Client: The target is the bacterial acetyltransferase Pat.

Target sequence: MLAARIEMMQQMPIFGAIGAEAIEFLLAPAPLVTVRGGDFFFREGDPAASMFVLETGHVTVSKSWQGHELLLRRFAPGDCFGEMALLDLFPRSASVRADEDCDAIELTPENLYRLFERDAEQFALIQMNIGREMSRRLRATDELLFRARMGETLEAPQRIARAS

Starting minibinder: MSKKKIFQIITSILNQIFITAYQNGFSREEIEELLERIVEEVKDVDDEEAIRRIIFLARNFKNKKIREAVEEVLREYL

The predicted pose of the binder on its target:
């Protein structure tokens, strides 16, 4: 059970090349989170606290604009979100809502600091993996912006109702 | 400086180094070399020394985009 779960986590981009012992160390304080469908992991403007790695379920990222809630993107199992909170502690820049019951791994600053102290190499590997994923997201966003400026009709994303 | 602040600085610098490296098409071998150099600088030293070593490494890095990206991060903290 634990070993199979660790192997599954090692398949996630964030945990690529991360040793089983490091993953077990991160899981030991039980930083697992369950969010019911329809509930929020966090809302735009909330104090920064943790990043999350989605294990099961899907989530929607949205922002308020002129009284409307705009869909920015969706995440699937293996994706991370909330990572900017670890870097600068600014309030959450978007809302993240569970589309269905979700389980996620919560990575707090304290847990990541404990890993840095124990195994600086494994900590640096996680930072490398985060950098790779963020670079991919930046490139995808640049492509969408390019297509929008060319006047192409993007597939109409579903609009999300006004944020409360 | 608090441990939380030290951790934030280290994390921000490392994240920016790797994001910038991937954005500028570093090969797998170049990324692995960069990782190895970073690990060597932070290994077996206290956190404040690690910060100083990472800053020195980044400011002397051959790639100009990485140097510029790190200077931007440092402006926010220093």
């Amino acid at each position: 059970m634990l070993a199979a779960r660790i192997e599954m986590m090692q398949q996630m981009p964030i945990f690529g090349a991360i040793g089983a012992e490091a993953i077990e160390f991160l899981l030991a304080p039980a930083p697992l989170v369950t969010v019911r469908g329809g509930d929020f992991f966090f809302r735009e403007g909330d104090p920064a606290a943790s990043m999350f790695v989605l294990e099961t379920g899907h989530v929607t990222v949205s922002k308020s604009w002129q009284g409307h809630e705009l869909l920015l993107r969706r995440f699937a199992p293996g994706d991370c979100f909330g990572e900017m909170a670890l870097l600068d502690l600014f309030p959450r820049s978007a809302s993240v809502r569970a589309d269905e019951d979700c389980d996620a791994i919560e990575l707090t600053p304290e847990n990541l600091y404990r890993l840095f102290e124990r195994d600086a190499e494994q900590f640096a590997l996680i930072q490398m993996n985060i950098g790779r994923e963020m670079s991919r997201r930046l490139r995808a966003t640049d492509e969408l912006l390019f297509r929008a400026r060319m006047g192409e009709t993007l597939e109409a994303p579903q609009r999300i109702a006004r944020a409360s | 400086m608090s441990k939380k602040k030290i951790f934030q600085i280290i994390t921000s610098i490392l994240n920016q180094i790797f994001i910038t490296a991937y954005q500028n098409g570093f090969s797998r071998e170049e990324i692995e070399e960069l990782l190895e150099r970073i690990v060597e600088e932070v290994k077996d030293v206290d956190d404040e020394e690690a910060i100083r070593r990472i800053i020195f490494l980044a400011r002397n890095f051959k790639n100009k985009k990485i140097r510029e990206a790190v200077e931007e991060v440092l402006r926010e903290y220093l």

Consultant: All structures and binding effects here are computed predictions, not measurements.

Client: In the binder's first helix, Phe7 touches target Pro109, Leu112, Tyr113 and Phe123, and Phe18 touches target Gln127 and Met128. Quick sanity check on Phe7Glu/Phe18Asn: gain, loss, or wash?

Consultant: A large predicted loss. No reliable binding arrangement emerges, probably because polar groups replace two rings that covered largely nonpolar surface. The starting sequence remains the working design.

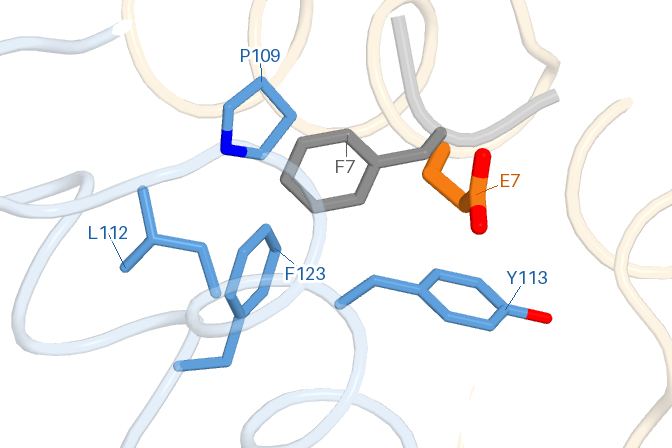
Phe7Glu beside target Pro109, Leu112, Tyr113 and Phe123, with the old side chain gray, the new one orange and target residues blue. The close-ups each come from a single predicted structure, whose polar contacts are dashed; the text goes by what most predictions agree on, which may be fewer bonds.

Client: Along that helix, Ile10 meets target Phe116, and Leu14 meets target Phe123 and Gln127. Evaluate the effect of Ile10Lys/Leu14Phe on affinity.

Consultant: Predicted affinity decreases sharply, and the binder's placement is uncertain. Lysine may put charge against an aromatic patch, or phenylalanine may crowd it.

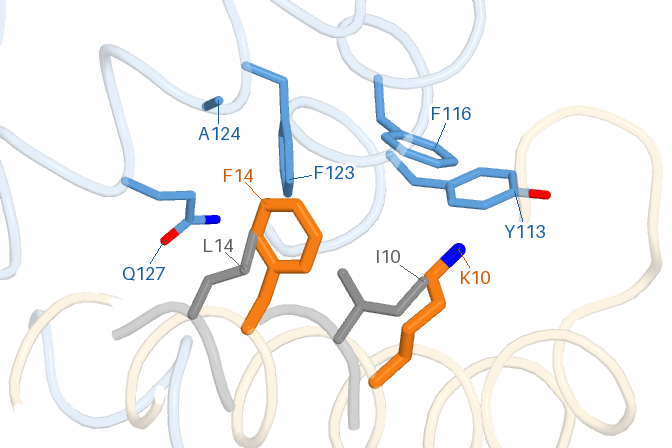
Ile10Lys/Leu14Phe near target Phe116, Phe123 and Gln127.

Client: Gln8 rests on target Leu89, and second-helix Val39 on target Glu121. Is Gln8Arg/Val39Ser favourable or unfavourable for binding?

Consultant: Unfavourable, by the prediction. The binder shifts: Arg8 hydrogen-bonds to the backbone of target Ala48 and Asp88, while Ser39 meets target Phe116. The new bonds apparently don't compensate for the altered fit.

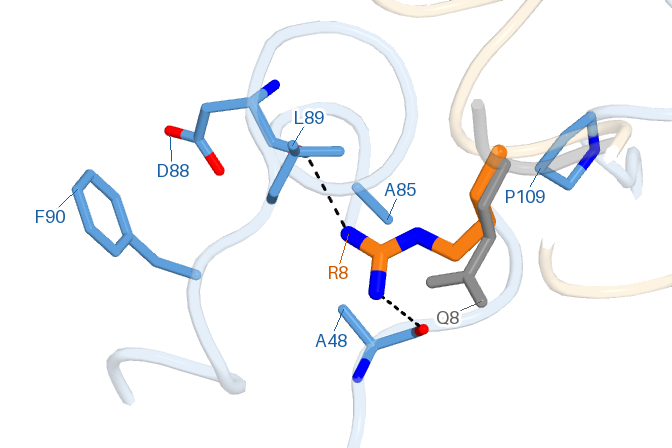
Gln8Arg with target Ala48, Asp88, Leu89 and Pro109.

Client: Return to Phe7, on the target's patch around Phe123, and Phe18, on its Gln127 and Met128. How's binding affected by Phe7Tyr/Phe18His?

Consultant: Very negatively, in the model. The binder sits differently, with Tyr7 leaving target Leu112 and Phe123 and hydrogen-bonding to Arg114. His18 keeps the old partners and adds target Ala124. Aromatic character alone seems insufficient when the rings become more polar.

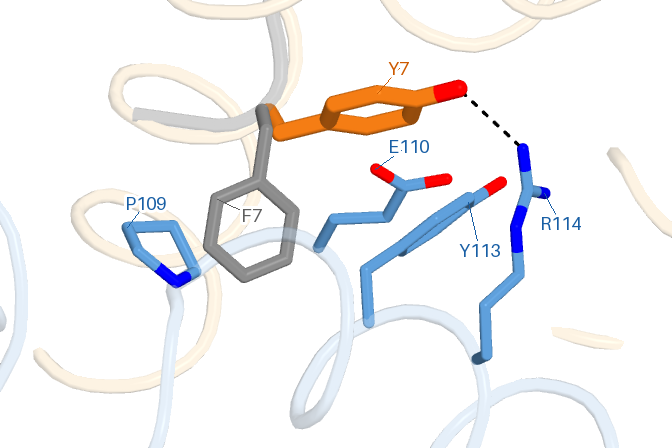
Phe7Tyr with target Pro109, Glu110, Tyr113 and Arg114.

Client: Phe18 lies against target Met128, and fourth-helix Tyr77 hydrogen-bonds to target Leu87's backbone. How does Phe18Leu/Tyr77His change affinity?

Consultant: It's predicted to lower it greatly, leaving no dependable complex. Leucine lacks the flat ring and histidine has less reach than tyrosine; either could matter.

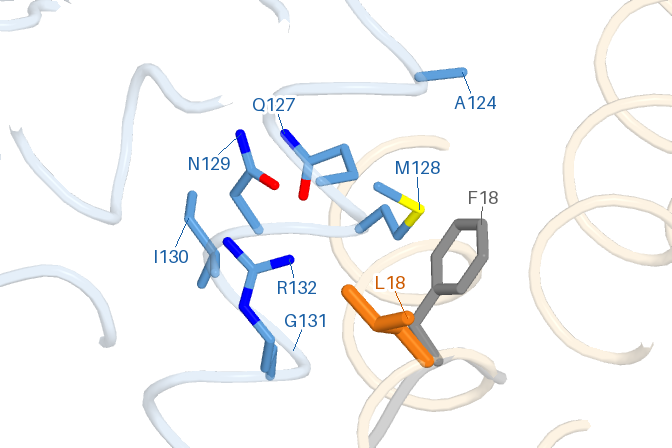
Phe18Leu near target Gln127, Met128 and Gly131.

Client: In the first helix, Lys4 grazes target Leu89, and Asn15 touches target Leu87. Tell me if Lys4Leu/Asn15Val compromises binding.

Consultant: It doesn't; predicted binding strengthens. Leu4 settles on target Pro109, and Val15 spans target Leu87, Gln127 and Ile130. Binder Ile10 also gains target Phe123, though Tyr77 loses its bond to Leu87. The added nonpolar packing plausibly explains the gain. Both mutations enter the working design.

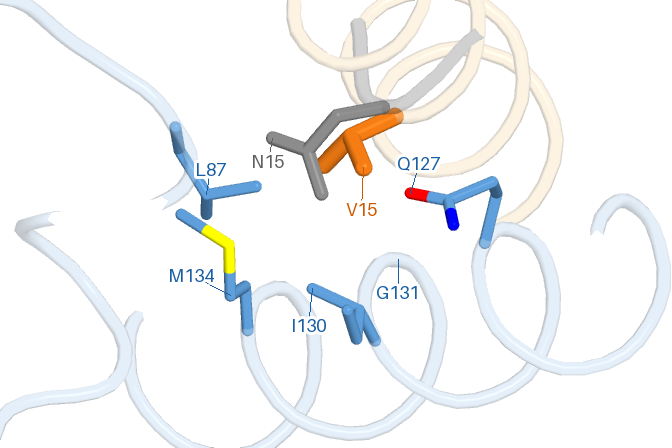
Asn15Val among target Leu87, Gln127 and Ile130.

Client: Leu4 now touches target Pro109, while Tyr22, farther along the helix, covers target Met128, Gly131 and Arg132. Quick check on Leu4Met/Tyr22Ile: gain, loss, or wash?

Consultant: A heavy computed loss. Met4 keeps its partner, but Ile22 retains only Arg132. That suggests the missing ring is the problem, although neither mutation appears alone.

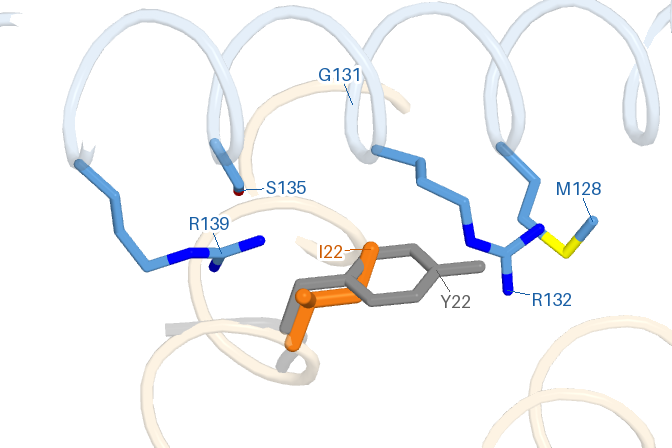
Tyr22Ile with target Met128, Gly131 and Arg132.

Client: Phe18 contacts target Gln127 and Met128, and Val39 contacts target Glu121. Evaluate the effect of Phe18Val/Val39Trp on affinity.

Consultant: Modelled affinity decreases steeply. Val18 touches target Met128 and Gly131 but loses Gln127, and Trp39 meets target Ala120. Binder Ile10 loses both its phenylalanine partners. Shrinking one side chain while enlarging another may unsettle the helices.

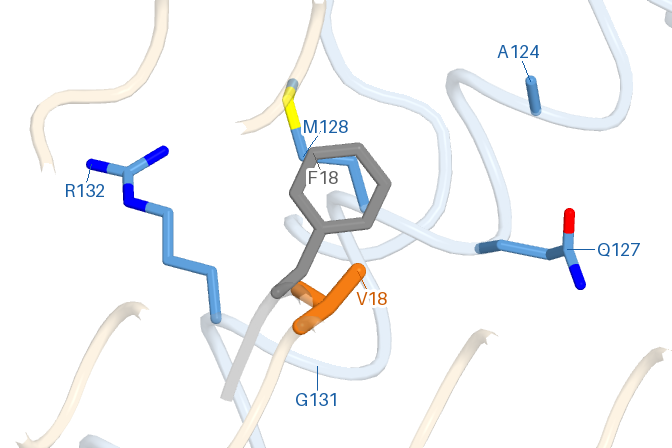
Phe18Val near target Gln127, Met128 and Gly131.

Client: Val15 sits among target Leu87, Gln127 and Ile130, a turn from Phe18 on target Gln127 and Met128. State whether Val15Asp/Phe18Ile is favourable or unfavourable.

Consultant: Strongly unfavourable, as computed. Asp15 keeps only Leu87, while Ile18 holds the old contacts and adds target Gly131. Binder Arg28 also approaches the like-charged target Arg132. A carboxylate beside leucine is probably costly, and isoleucine may substitute poorly for a ring.

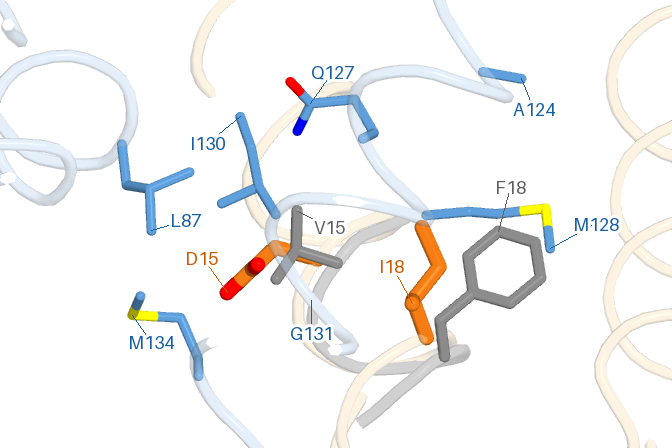
Val15Asp/Phe18Ile with target Leu87, Gln127, Met128 and Ile130.

Client: Gln8 touches target Leu89, and Lys43, in a binder loop, only brushes target Ala120. How's binding affected by Gln8Leu/Lys43Tyr?

Consultant: Negatively, the prediction says. Leu8 touches both target Leu86 and Leu89, while Tyr43 finds no lasting partner. These contacts don't explain the decline.

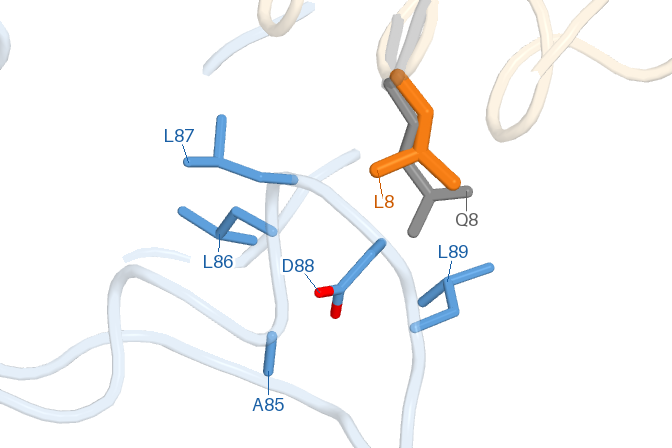
Gln8Leu beside target Leu86 and Leu89.

Client: Phe18 and Tyr22 share target Met128, with Tyr22 extending over Gly131 and Arg132. How does Phe18Tyr/Tyr22Asp change affinity?

Consultant: The model has it falling drastically, with no trustworthy placement. Aspartate might seem suited to the nearby arginine, but it probably can't replace the ring's broad packing. The added hydroxyl at 18 could hurt too.

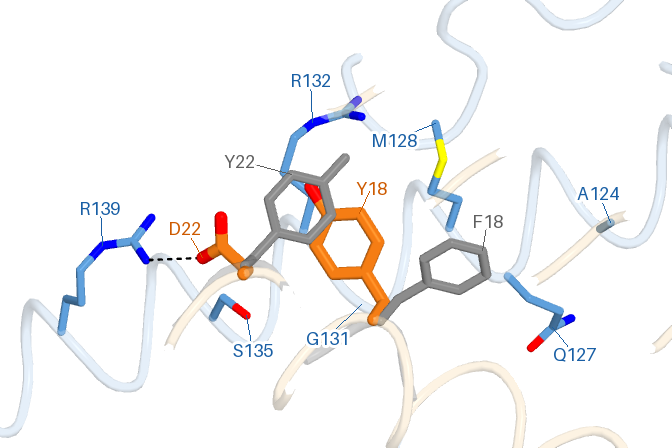
Phe18Tyr/Tyr22Asp near target Met128, Gly131 and Arg132.

Client: Near the binder's N-terminus, Lys3 leans on target Tyr113; Phe18 still meets target Gln127 and Met128. Tell me if Lys3Tyr/Phe18Tyr compromises binding.

Consultant: Yes, predicted binding is badly compromised, and no convincing complex forms. Two different designs with Tyr18 now fare this way, suggesting its hydroxyl is unwelcome, though Tyr3 may contribute.

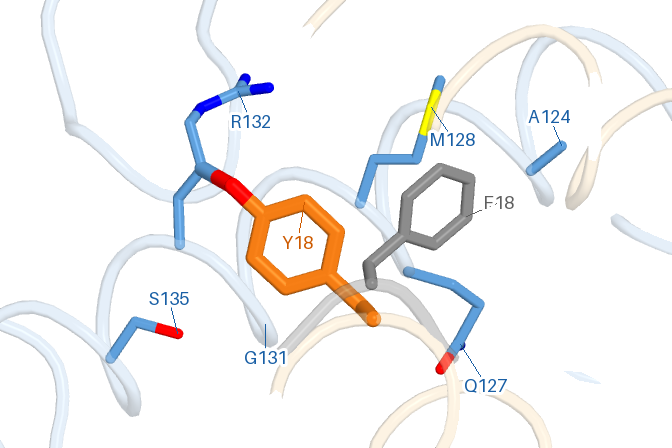
Phe18Tyr near target Gln127 and Met128.

Client: First-helix Ser12 hydrogen-bonds to target Leu87's backbone. Third-helix Asp47 hydrogen-bonds to target Tyr113, touches Phe116 and lies near Glu117. Sanity check on Ser12Ala/Asp47Ala: gain, loss, or wash?

Consultant: A predicted gain, despite surrendering both hydrogen bonds. Ala12 nestles against Leu87, while Ala47 only skims Tyr113 and Phe116. Binder Phe7 gains target Phe116 as Ile10 loses it. Relief of repulsion from Glu117 may help, as may alanine's preference for helices. The working design takes both mutations.

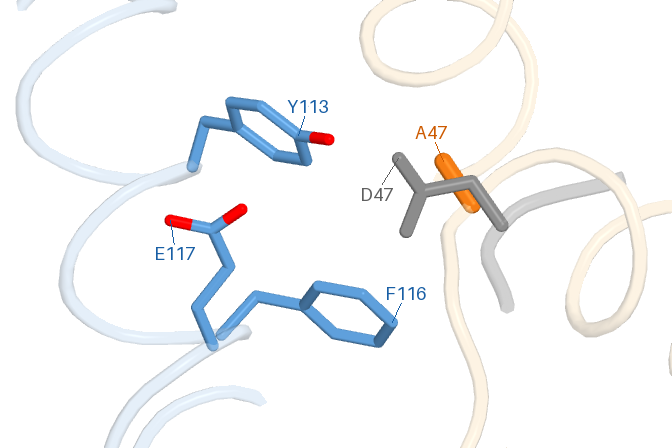
Asp47Ala near target Tyr113, Phe116 and Glu117.

Client: Thr11 now contacts target Leu86, and second-helix Leu35 contacts target Ala124 and Leu125. Evaluate the effect of Thr11Ala/Leu35Gln on affinity.

Consultant: Computed affinity decreases. Ala11 makes only glancing contacts, Gln35 trades target Ala124 for Met128, and binder Tyr77 loses a bond to target Asp88's backbone. Thinner packing and an amide on nonpolar surface are both plausible causes.

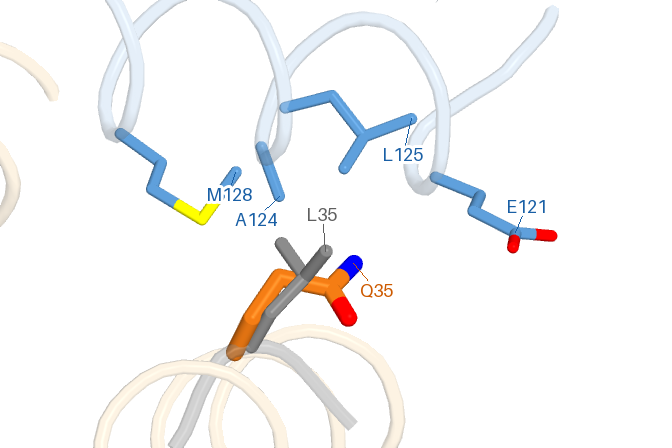
Leu35Gln with target Ala124, Leu125 and Met128.

Client: Val15 spans target Leu87, Gln127 and Ile130, and second-helix Ile31 touches target Met128. State whether Val15Ala/Ile31Asp is favourable or unfavourable.

Consultant: It's predicted to be unfavourable. Asp31 forms a salt bridge with target Arg132, but Ala15 hardly reaches its neighbours, and binder Tyr22 loses target Gly131 and its backbone bond to Arg139. The lost contacts seem to outweigh the charge pair.

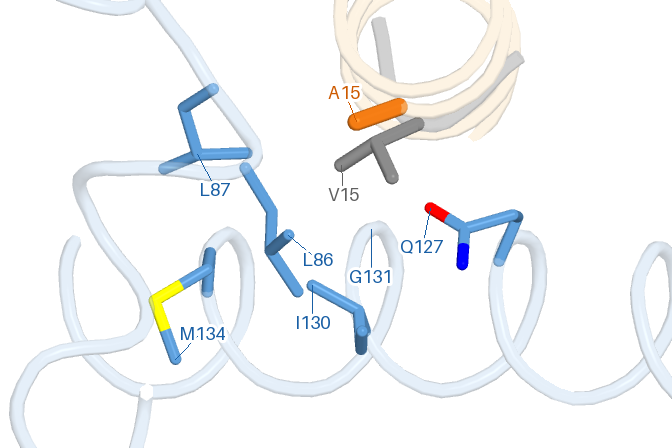
Val15Ala near target Leu87, Gln127 and Ile130.

Client: Take Val15 again, with those three partners, and second-helix Val42, on target Phe116. How's binding affected by Val15Gln/Val42Met?

Consultant: It isn't, really, in the prediction. Gln15 still contacts Leu87 and Ile130 and hydrogen-bonds to Gln127, while Met42 adds target Ala120 and Ala124. Position 15 may accept an uncharged polar residue with enough reach, or Met42 may offset a cost. The working design keeps both valines.

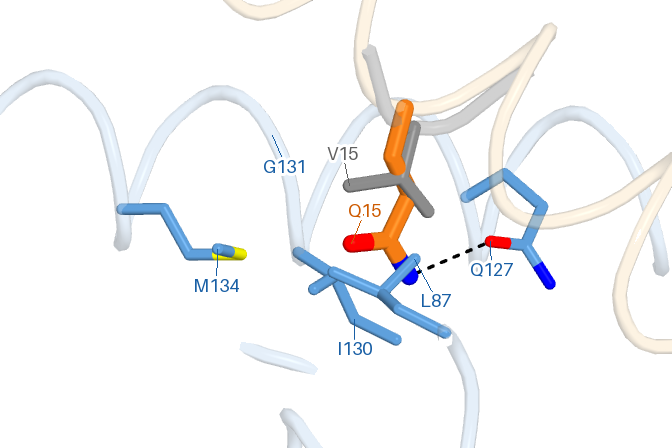
Val15Gln with target Leu87, Gln127 and Ile130.

Client: Phe18 meets target Gln127 and Met128. Tyr22 covers target Met128, Gly131, Arg132 and Ser135, and its backbone bonds to Arg139. How does Phe18Leu/Tyr22Glu change affinity?

Consultant: It probably lowers it severely: the model finds no credible binding arrangement. Removing both rings likely strips too much packing from this target helix.

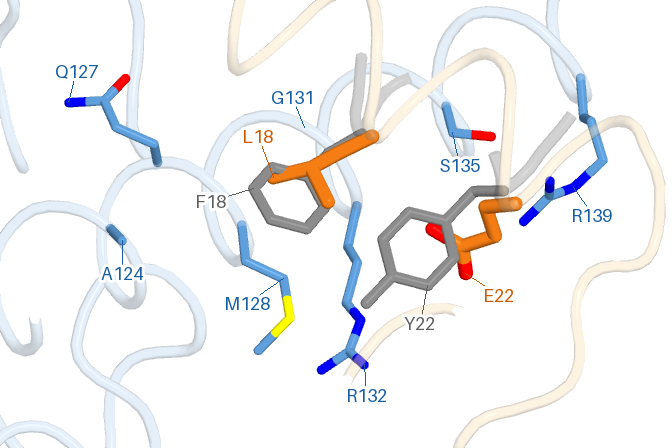
Phe18Leu/Tyr22Glu near target Gln127, Met128, Arg132 and Ser135.

Client: Which design comes out best, and what does this target want?

Consultant: The working design with Lys4Leu/Ser12Ala/Asn15Val/Asp47Ala. Its predicted binding is far better than the start's, and its interface is modelled with confidence.

Final sequence: MSKLKIFQIITAILVQIFITAYQNGFSREEIEELLERIVEEVKDVDAEEAIRRIIFLARNFKNKKIREAVEEVLREYL

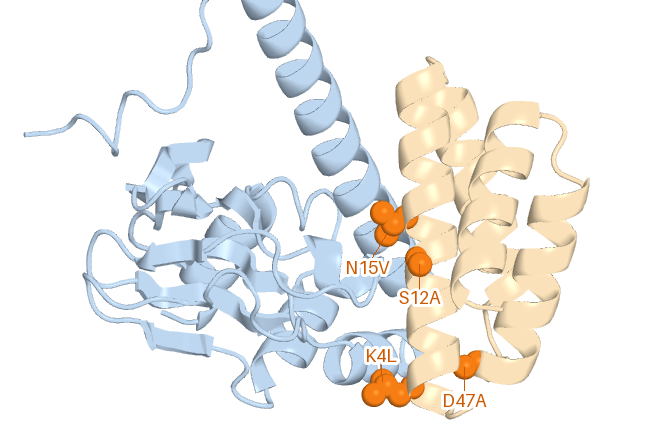
The final complex, with the target pale blue, the binder pale orange and side chains differing from the start as orange spheres.

Consultant: The predictions favor a largely nonpolar first helix carrying three rings: Phe7 on the target's Leu112, Tyr113, Phe116 and Phe123; Phe18 on its Gln127 and Met128; and Tyr22 over its Gly131 and Arg132. Every design replacing one fares far worse, though always with a second mutation present.

Along that helix, they favor leucine at 4 and 14, alanine at 12, and an uncharged side chain at 15 that reaches target Ile130. Binder Ile19 covers target Met134, and Gln23 hydrogen-bonds to target Ser135. The second helix adds nonpolar support through Ile31, Leu35, Val39 and Val42, while Tyr77 bonds to the target's Leu87 and Asp88 backbone.

The predictions argue against charge on the nonpolar patches, an acid near target Glu117, extra hydroxyls at binder positions 7 and 18, and trading close packing for a single hydrogen bond or salt bridge.